The target is a KTSC domain-containing protein from Actinomycetota.

Target sequence: MEQVVDLATRKSGSIAVALVWDRSDETLRVFAYDGLTGEEIVVPVSGEEAAEVYRHPFAYTARSVKSNHSAGN

Starting nanobody, numbered sequentially along the chain: EVQLVESGGGVVQPGGSLRLSCAASGFTSGSYPMYWYRQAAGIERELIAAIFSEDLPIYVDSVKGRFTISRDNSENTMYLQMNSLRAEDTGLYYCARGRIGAPPGTGVRKSIDSWGQGTLVTVSS

Co-folded model of the target and the binder:
Amino acid sequence: MEQVVDLATRKSGSIAVALVWDRSDETLRVFAYDGLTGEEIVVPVSGEEAAEVYRHPFAYTARSVKSNHSAGN
Amino acid sequence: EVQLVESGGGVVQPGGSLRLSCAASGFTSGSYPMYWYRQAAGIERELIAAIFSEDLPIYVDSVKGRFTISRDNSENTMYLQMNSLRAEDTGLYYCARGRIGAPPGTGVRKSIDSWGQGTLVTVSS
Repeated sequence: MEQVVDLATRKSGSIAVALVWDRSDETLRVFAYDGLTGEEIVVPVSGEEAAEVYRHPFAYTARSVKSNHSAGN
Repeated sequence: EVQLVESGGGVVQPGGSLRLSCAASGFTSGSYPMYWYRQAAGIERELIAAIFSEDLPIYVDSVKGRFTISRDNSENTMYLQMNSLRAEDTGLYYCARGRIGAPPGTGVRKSIDSWGQGTLVTVSS
């Protein structure tokens, strides 16, 4: 927990979103989860785009480093 | 040329307040991600607060609820309001600008293209 810090979090209906800072490499990621569909995404972001992706995470699914369409690792 | 000039540092007792300013020149501060870092003696600079495009202020846990980052576009200046100061808040405080166009996932520190010279905050009991 000390290396990964939730900088902002929000929930809206079935959607939960977190902007997360990894202290070890100082990177930013947006995590989003849709409780109705089970879709979960993780979008690496720059500081320039962090607010936009945090507000509209599922518009950036194509940039996710995590896929719901897993055939395995 | 891009310049960042911090001011507002000083000596304050625990529980006190200070307001730091970061005056920007050579660019429009509101168009860039902007950061506050602090550096205590003998350790690396650490990010403590950020203000991302327009209105998303961010804080690390050690300052959340005590510090407020803001900016005033008419003055091209970013601020850090520091309340309930503690001895561990002592250090040099730097403002920094993140570059535009950094690849997604670039570390915040690696994305910084301009630093101020720092302003000293001393919290002594």

Every structure and outcome here is computed, and none rests on a binding measurement.

## Candidate 1: G107K

Gly107, in the binder's CDR3 loop, only grazes target Asp25, Glu26 and Thr27. Does G107K help, hurt or make no difference?

Prediction: It helps, and this candidate becomes the incumbent, the design to beat. Lys107 lies against target Asp25 and Glu26, where its positive charge may suit the acidic surface. Binder Val108 gains contact with target Trp21 as binder Val60 loses it.

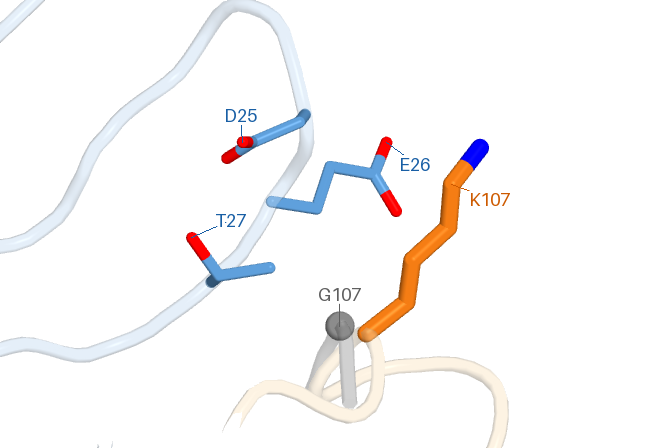
G107K beside target Asp25, Glu26 and Thr27, with the old side chain gray, the new orange and target residues blue. The close-ups each come from a single predicted structure, whose polar contacts are dashed; the text goes by what most predictions agree on, which may be fewer bonds.

## Candidate 2: L56V, P57F, V108Y

In CDR2, Leu56 rests on target Ala51 and Tyr54, and Pro57 brushes target Leu7 and Ala8. Binder Val108 touches target Trp21 and Leu28. Do L56V, P57F and V108Y enhance binding?

Prediction: No, modelled binding is greatly diminished. No reliable complex emerges, so contacts cannot show which edit is responsible.

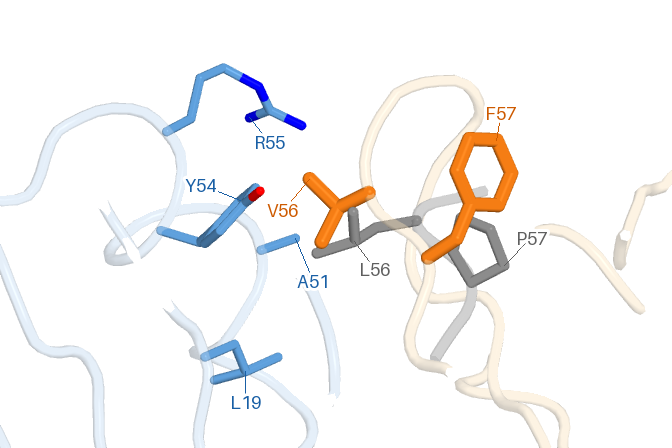
L56V and P57F near target Leu19, Ala51, Tyr54 and Arg55.

## Candidate 3: F52Y, E54L

Binder Phe52 nestles among target Leu19, Leu28, Gly47 and Ala50, while binder Glu54 forms a salt bridge with target Arg55. Which is expected to bind more tightly, the F52Y, E54L variant or the incumbent?

Prediction: The incumbent, by far. The variant's placement is uncertain. Burying a hydroxyl among nonpolar residues and removing a charge pair could both be costly.

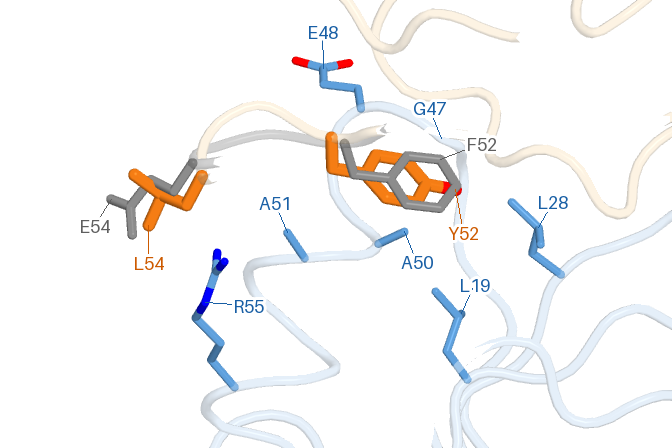
F52Y and E54L laid onto the incumbent's pose, near target Leu19, Leu28 and Arg55.

## Candidate 4: E54W, G101S, P104Y

Binder Glu54 pairs with target Arg55. In CDR3, the Gly101 backbone hydrogen-bonds to target Glu48, and Pro104 meets target Val45, Glu49 and Arg63. Are E54W, G101S and P104Y together helpful, harmful or neutral?

Prediction: Very harmful, with no dependable binding arrangement. The lost salt bridge or crowding around CDR3 may contribute.

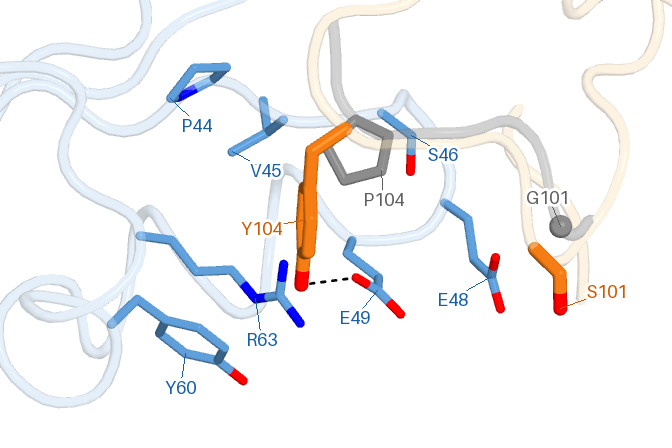
P104Y and G101S near target Val45, Glu48, Glu49 and Arg63.

## Candidate 5: F52N, I100H, P104R

Binder Phe52 covers target Leu19 and Leu28, binder Ile100 leans on target Glu48, and binder Pro104 reaches target Val45, Glu49 and Arg63. Is binding enhanced by F52N, I100H and P104R?

Prediction: No, computed binding falls sharply, leaving no trustworthy structure. Small, polar Asn52 probably covers the leucines poorly, though its effect is not isolated.

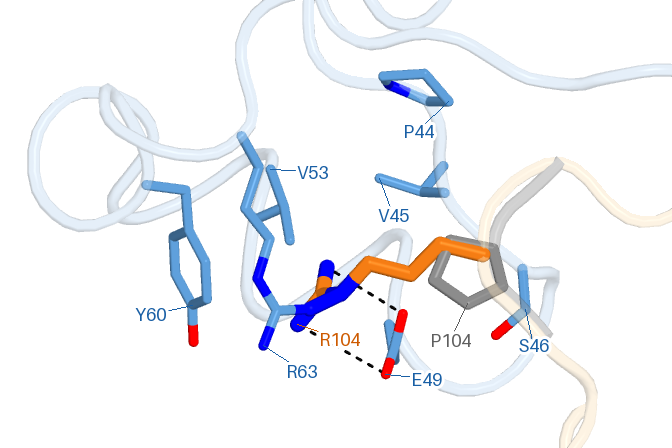
P104R near target Val45, Glu49 and Arg63.

## Candidate 6: A102G, R109G

In CDR3, Ala102 skims target Ser46 and Glu48, and Arg109 hardly reaches target Glu26. Is the A102G, R109G variant or the incumbent the tighter binder?

Prediction: The incumbent, by a wide computed margin. The variant has no convincing pose, which such faint contacts do not explain. Two extra glycines might make the loop too flexible.

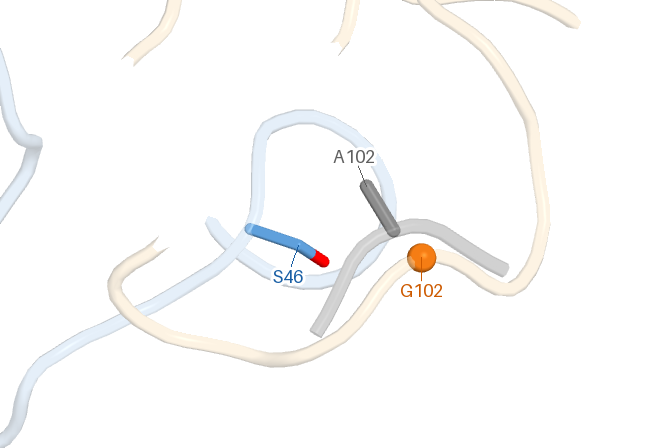
A102G beside target Ser46.

## Candidate 7: L56W, Y59F

Binder Leu56 sits on Ala51 and Tyr54 in a helical part of the target, and binder Tyr59 grazes target Asp6 and Leu7. Do L56W and Y59F help, hurt or change nothing?

Prediction: They help greatly, and both enter the incumbent. Trp56 keeps the helical contacts and adds target Ala8 and Leu19, while Phe59 lightly touches target Leu7. Broader nonpolar coverage is a plausible reason, but neither edit is tested alone.

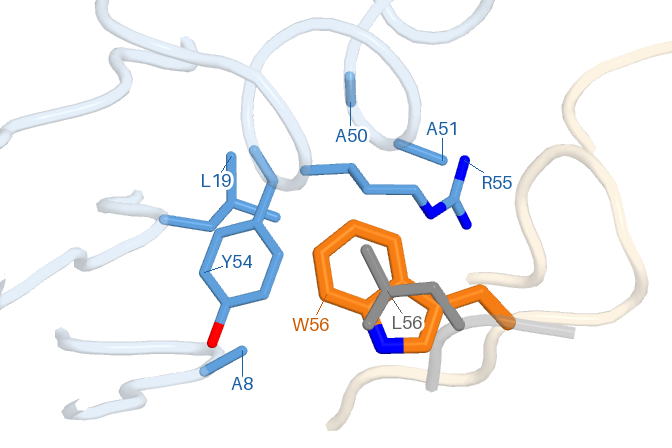
L56W among target Ala8, Leu19, Ala51 and Tyr54.

## Candidate 8: W56L, I58G, G98Q

Binder Trp56 spans target Ala8, Leu19, Ala51 and Tyr54. Binder Ile58 touches target Leu7, and Gly98 in CDR3 has no steady partner. Do W56L, I58G and G98Q strengthen binding?

Prediction: Yes, modelled binding is enhanced, and all three are carried forward. Leu56 and Gly58 cover less surface, but Gln98 hydrogen-bonds to the backbone of target Gly47, and binder Ser53 to that of target Glu48. Binder Leu47 and Phe52 now reach target Leu7. These gains may together outweigh the lost packing.

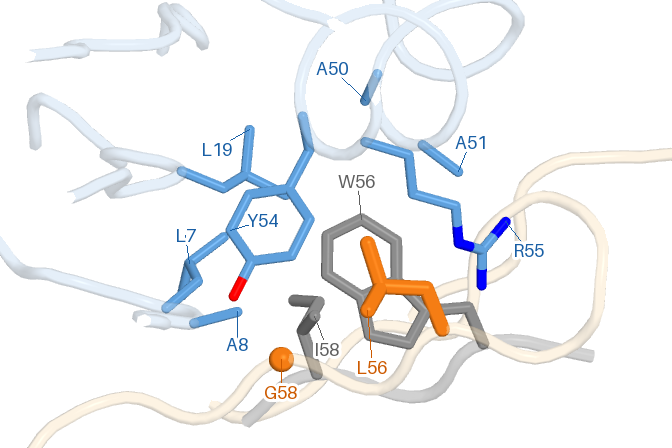
W56L and I58G near target Leu7, Leu19, Ala51 and Tyr54.

## Candidate 9: K107G

Binder Lys107 now rests against target Glu26. Which should hold the target more tightly, the K107G reversal or the incumbent?

Prediction: Neither; their computed binding looks equivalent, and Lys107 stays. Gly107 only brushes target Asp25, Glu26 and Thr27. The lysine's earlier benefit seems to depend on the rest of the interface.

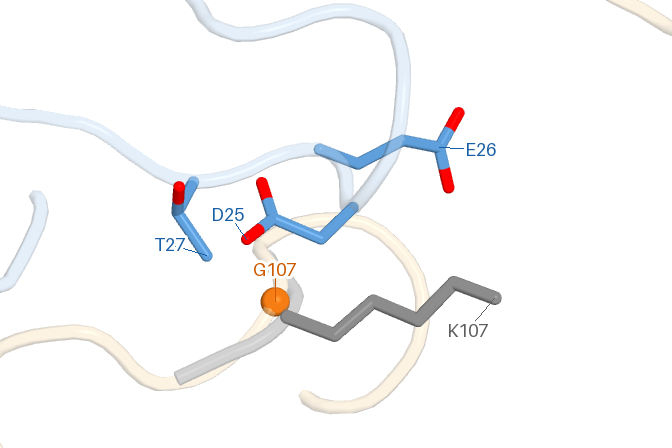
K107G beside target Asp25, Glu26 and Thr27.

## Candidate 10: F52I, S53W

Binder Phe52 contacts target Leu7, Leu19, Leu28, Gly47 and Ala50. Its neighbor Ser53 hydrogen-bonds with target Glu48 and Arg55. How do F52I and S53W rate: gain, loss or neutral?

Prediction: A large loss. Ile52 retains only target Gly47, and Trp53 lies against target Glu48 without either hydrogen bond. Lost nonpolar coverage and lost polar links could each matter.

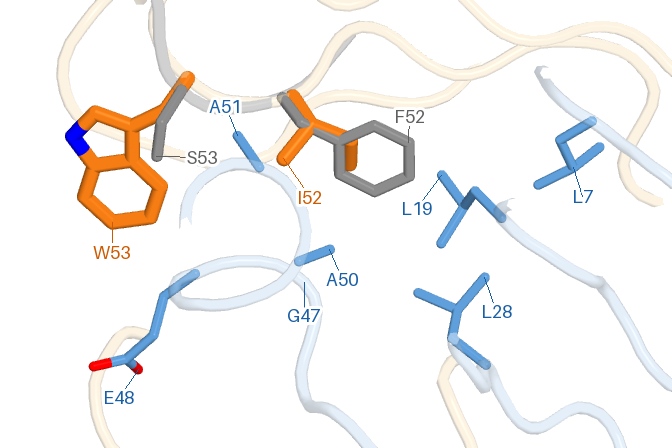
F52I and S53W near target Leu7, Leu19, Leu28 and Glu48.

## Candidate 11: G58W, G101V, G105H

Binder Gly58 grazes target Leu7, while the backbones of binder Gly101 and Gly105 hydrogen-bond to target Glu48 and Val45, respectively. Is binding improved by G58W, G101V and G105H?

Prediction: No, it is expected to be far weaker, and the binder cannot be placed reliably. Glycine allows close approach and unusual backbone angles, which larger residues may prevent at any of these sites.

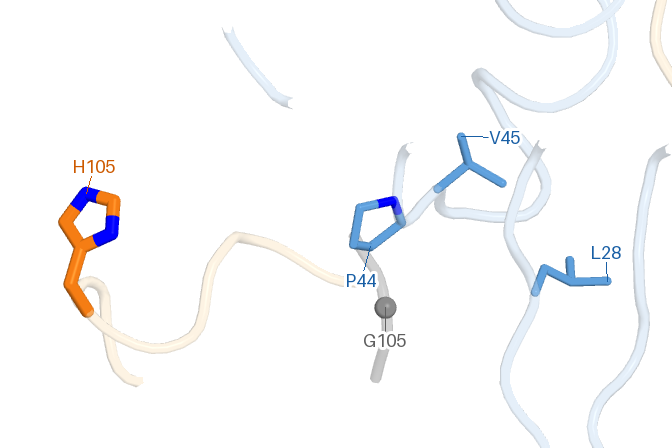
G105H laid onto the incumbent's pose, near target Leu28, Pro44 and Val45.

## Candidate 12: Y35F, I100T

Tyr35 in CDR1 skims target Leu28 and Gly47, and binder Ile100 leans on target Glu48. Between the Y35F, I100T variant and the incumbent, which binds better?

Prediction: Modelled binding is about equal, so the incumbent stands. Phe35 has no lasting contact, and Thr100 still meets target Glu48, suggesting that a smaller branched residue suffices.

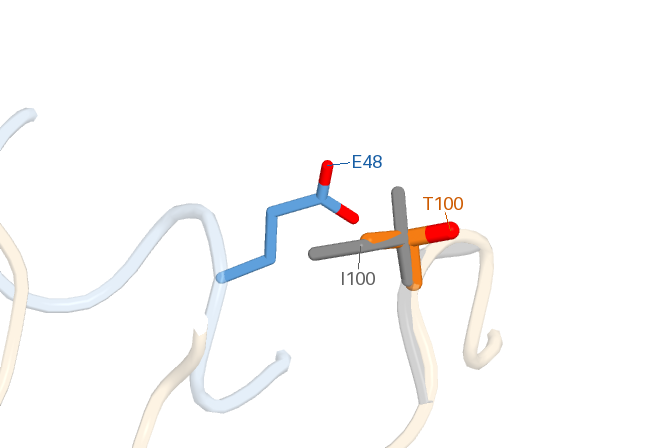
I100T beside target Glu48.

## Candidate 13: P33T, T106R

Pro33 in CDR1 sits against target Gly47 and Glu48, and binder Thr106 brushes target Glu26 and Thr27. Do P33T and T106R help, hurt or leave things level?

Prediction: They are neutral, and neither is kept. Thr33 hydrogen-bonds to the backbone of target Gly47, while Arg106 remains peripheral. Binder Ser53 loses its bond to target Glu48, so gains and losses may cancel.

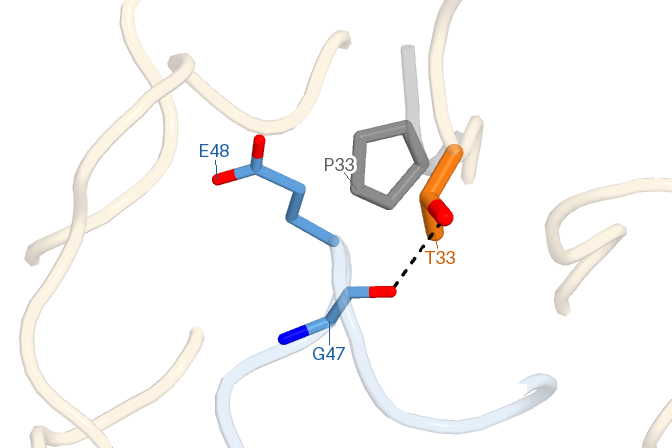
P33T beside target Gly47 and Glu48.

## Candidate 14: F59H

Binder Phe59 shares a backbone-to-backbone hydrogen bond with Leu7 on a target strand. Does F59H enhance binding?

Prediction: No, computed binding is essentially unaltered, and Phe59 remains. His59 makes the same bond, which presumably lets one ring stand in for another.

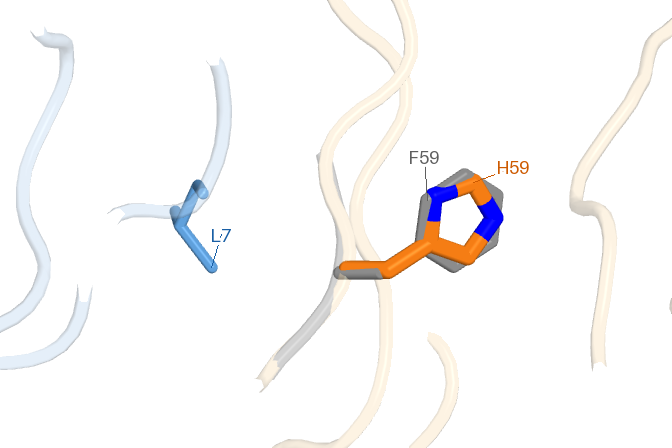
F59H beside target Leu7.

## Candidate 15: P57A, F59Y, V108Y

Binder Pro57 grazes target Leu7 and Ala8, and binder Phe59 bonds to that leucine. Binder Val108 touches target Trp21 and Leu28 and pairs backbones with target Glu26. Which binds more tightly, the P57A, F59Y, V108Y variant or the incumbent?

Prediction: The incumbent is modelled as much tighter. The new residues keep those contacts, but binder Ser53 and Gln98 lose their hydrogen bonds to the target. Bulkier Tyr108 or the altered CDR2 may shift the fit.

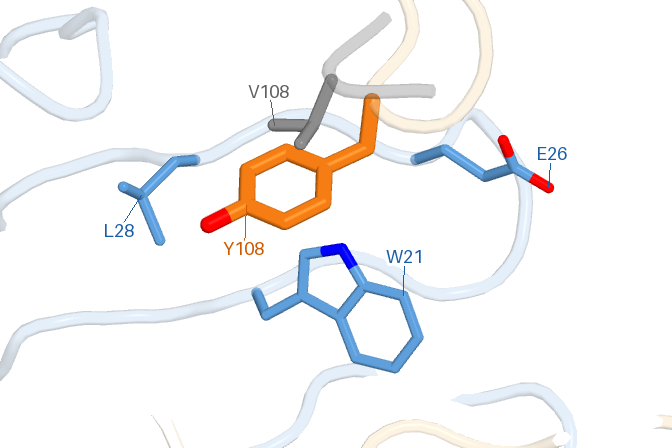
V108Y near target Trp21, Glu26 and Leu28.

## Candidate 16: G105V, V108G

Binder Gly105 and Val108 pair backbones with target Val45 and Glu26, respectively, and Val108 also covers target Trp21 and Leu28. Are G105V and V108G beneficial, damaging or neutral?

Prediction: Severely damaging. Val105 meets target Pro44, and Gly108 scarcely reaches target Asp25. Both backbone bonds disappear, suggesting that CDR3 is unseated, despite a new salt bridge from binder Glu46 to target Arg23.

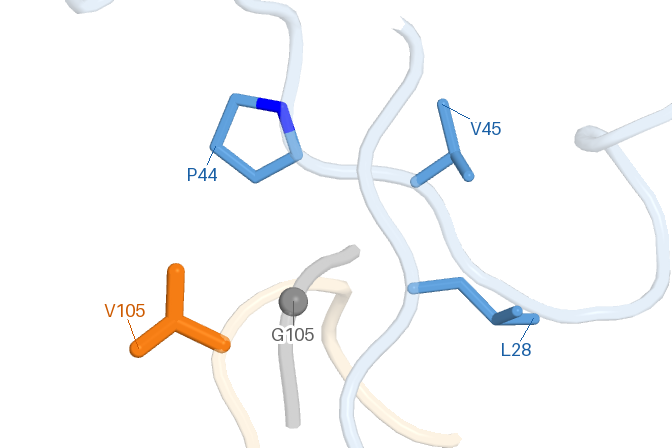
G105V near target Leu28, Pro44 and Val45.

## Candidate 17: F59K, T106Q

Binder Phe59 bonds to the backbone of target Leu7, and binder Thr106 skims target Glu26 and Thr27. Is binding enhanced by F59K and T106Q?

Prediction: No, modelled binding is diminished. Both positions keep their contacts, but binder Ser53, Lys64 and Arg109 lose links to target Arg55, Asp6 and Glu26, respectively. The cost appears indirect and could come from either edit.

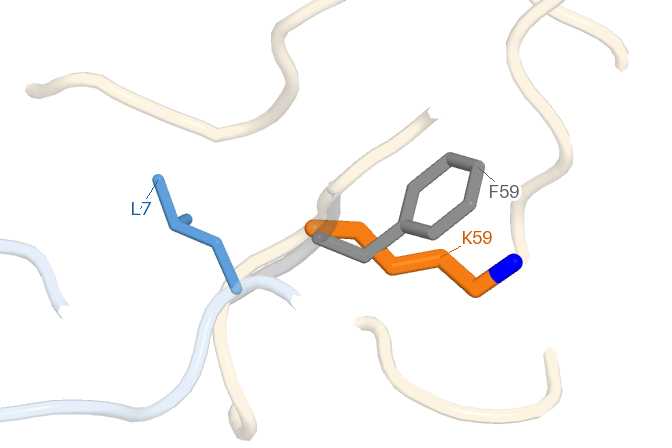
F59K beside target Leu7.

## What the predictions favor

Candidate 8 is the best overall, with predicted binding far better than the start. Its net edits are I58G, Y59F, G98Q and G107K.

Final sequence: EVQLVESGGGVVQPGGSLRLSCAASGFTSGSYPMYWYRQAAGIERELIAAIFSEDLPGFVDSVKGRFTISRDNSENTMYLQMNSLRAEDTGLYYCARQRIGAPPGTKVRKSIDSWGQGTLVTVSS

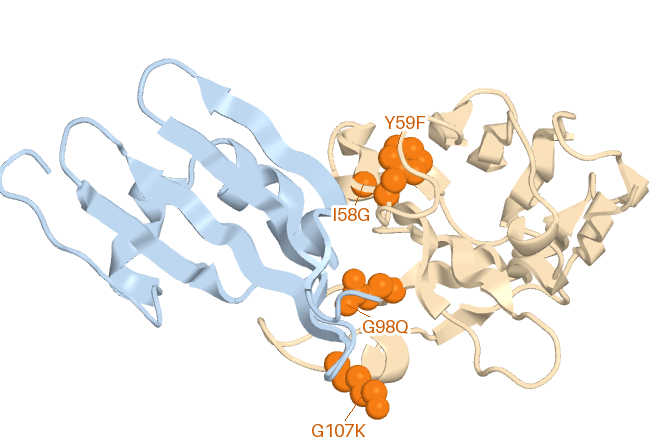
The final complex, with the target pale blue, the binder pale orange and side chains that differ from the start as orange spheres.

The predictions favor a nonpolar center: an aromatic Phe52 over the target's three leucines, a compact Val108 against target Trp21 and Leu28, and leucine or tryptophan at binder position 56. Around it, binder Ser53 and Gln98 hydrogen-bond to the target backbone, while binder Glu54 and Arg109 pair with target Arg55 and Glu26. In CDR3, Pro104 adds packing, and Gly101, Gly105 and Val108 supply backbone hydrogen bonds.

Binder positions 33, 35, 100, 106 and 107 tolerate some change, and position 59 accepts phenylalanine or histidine. The predictions disfavor designs that replace Phe52, Glu54 or Pro104, enlarge Gly101 or Gly105, or make Val108 much larger or smaller, although each of these cautions comes from edits made in combination.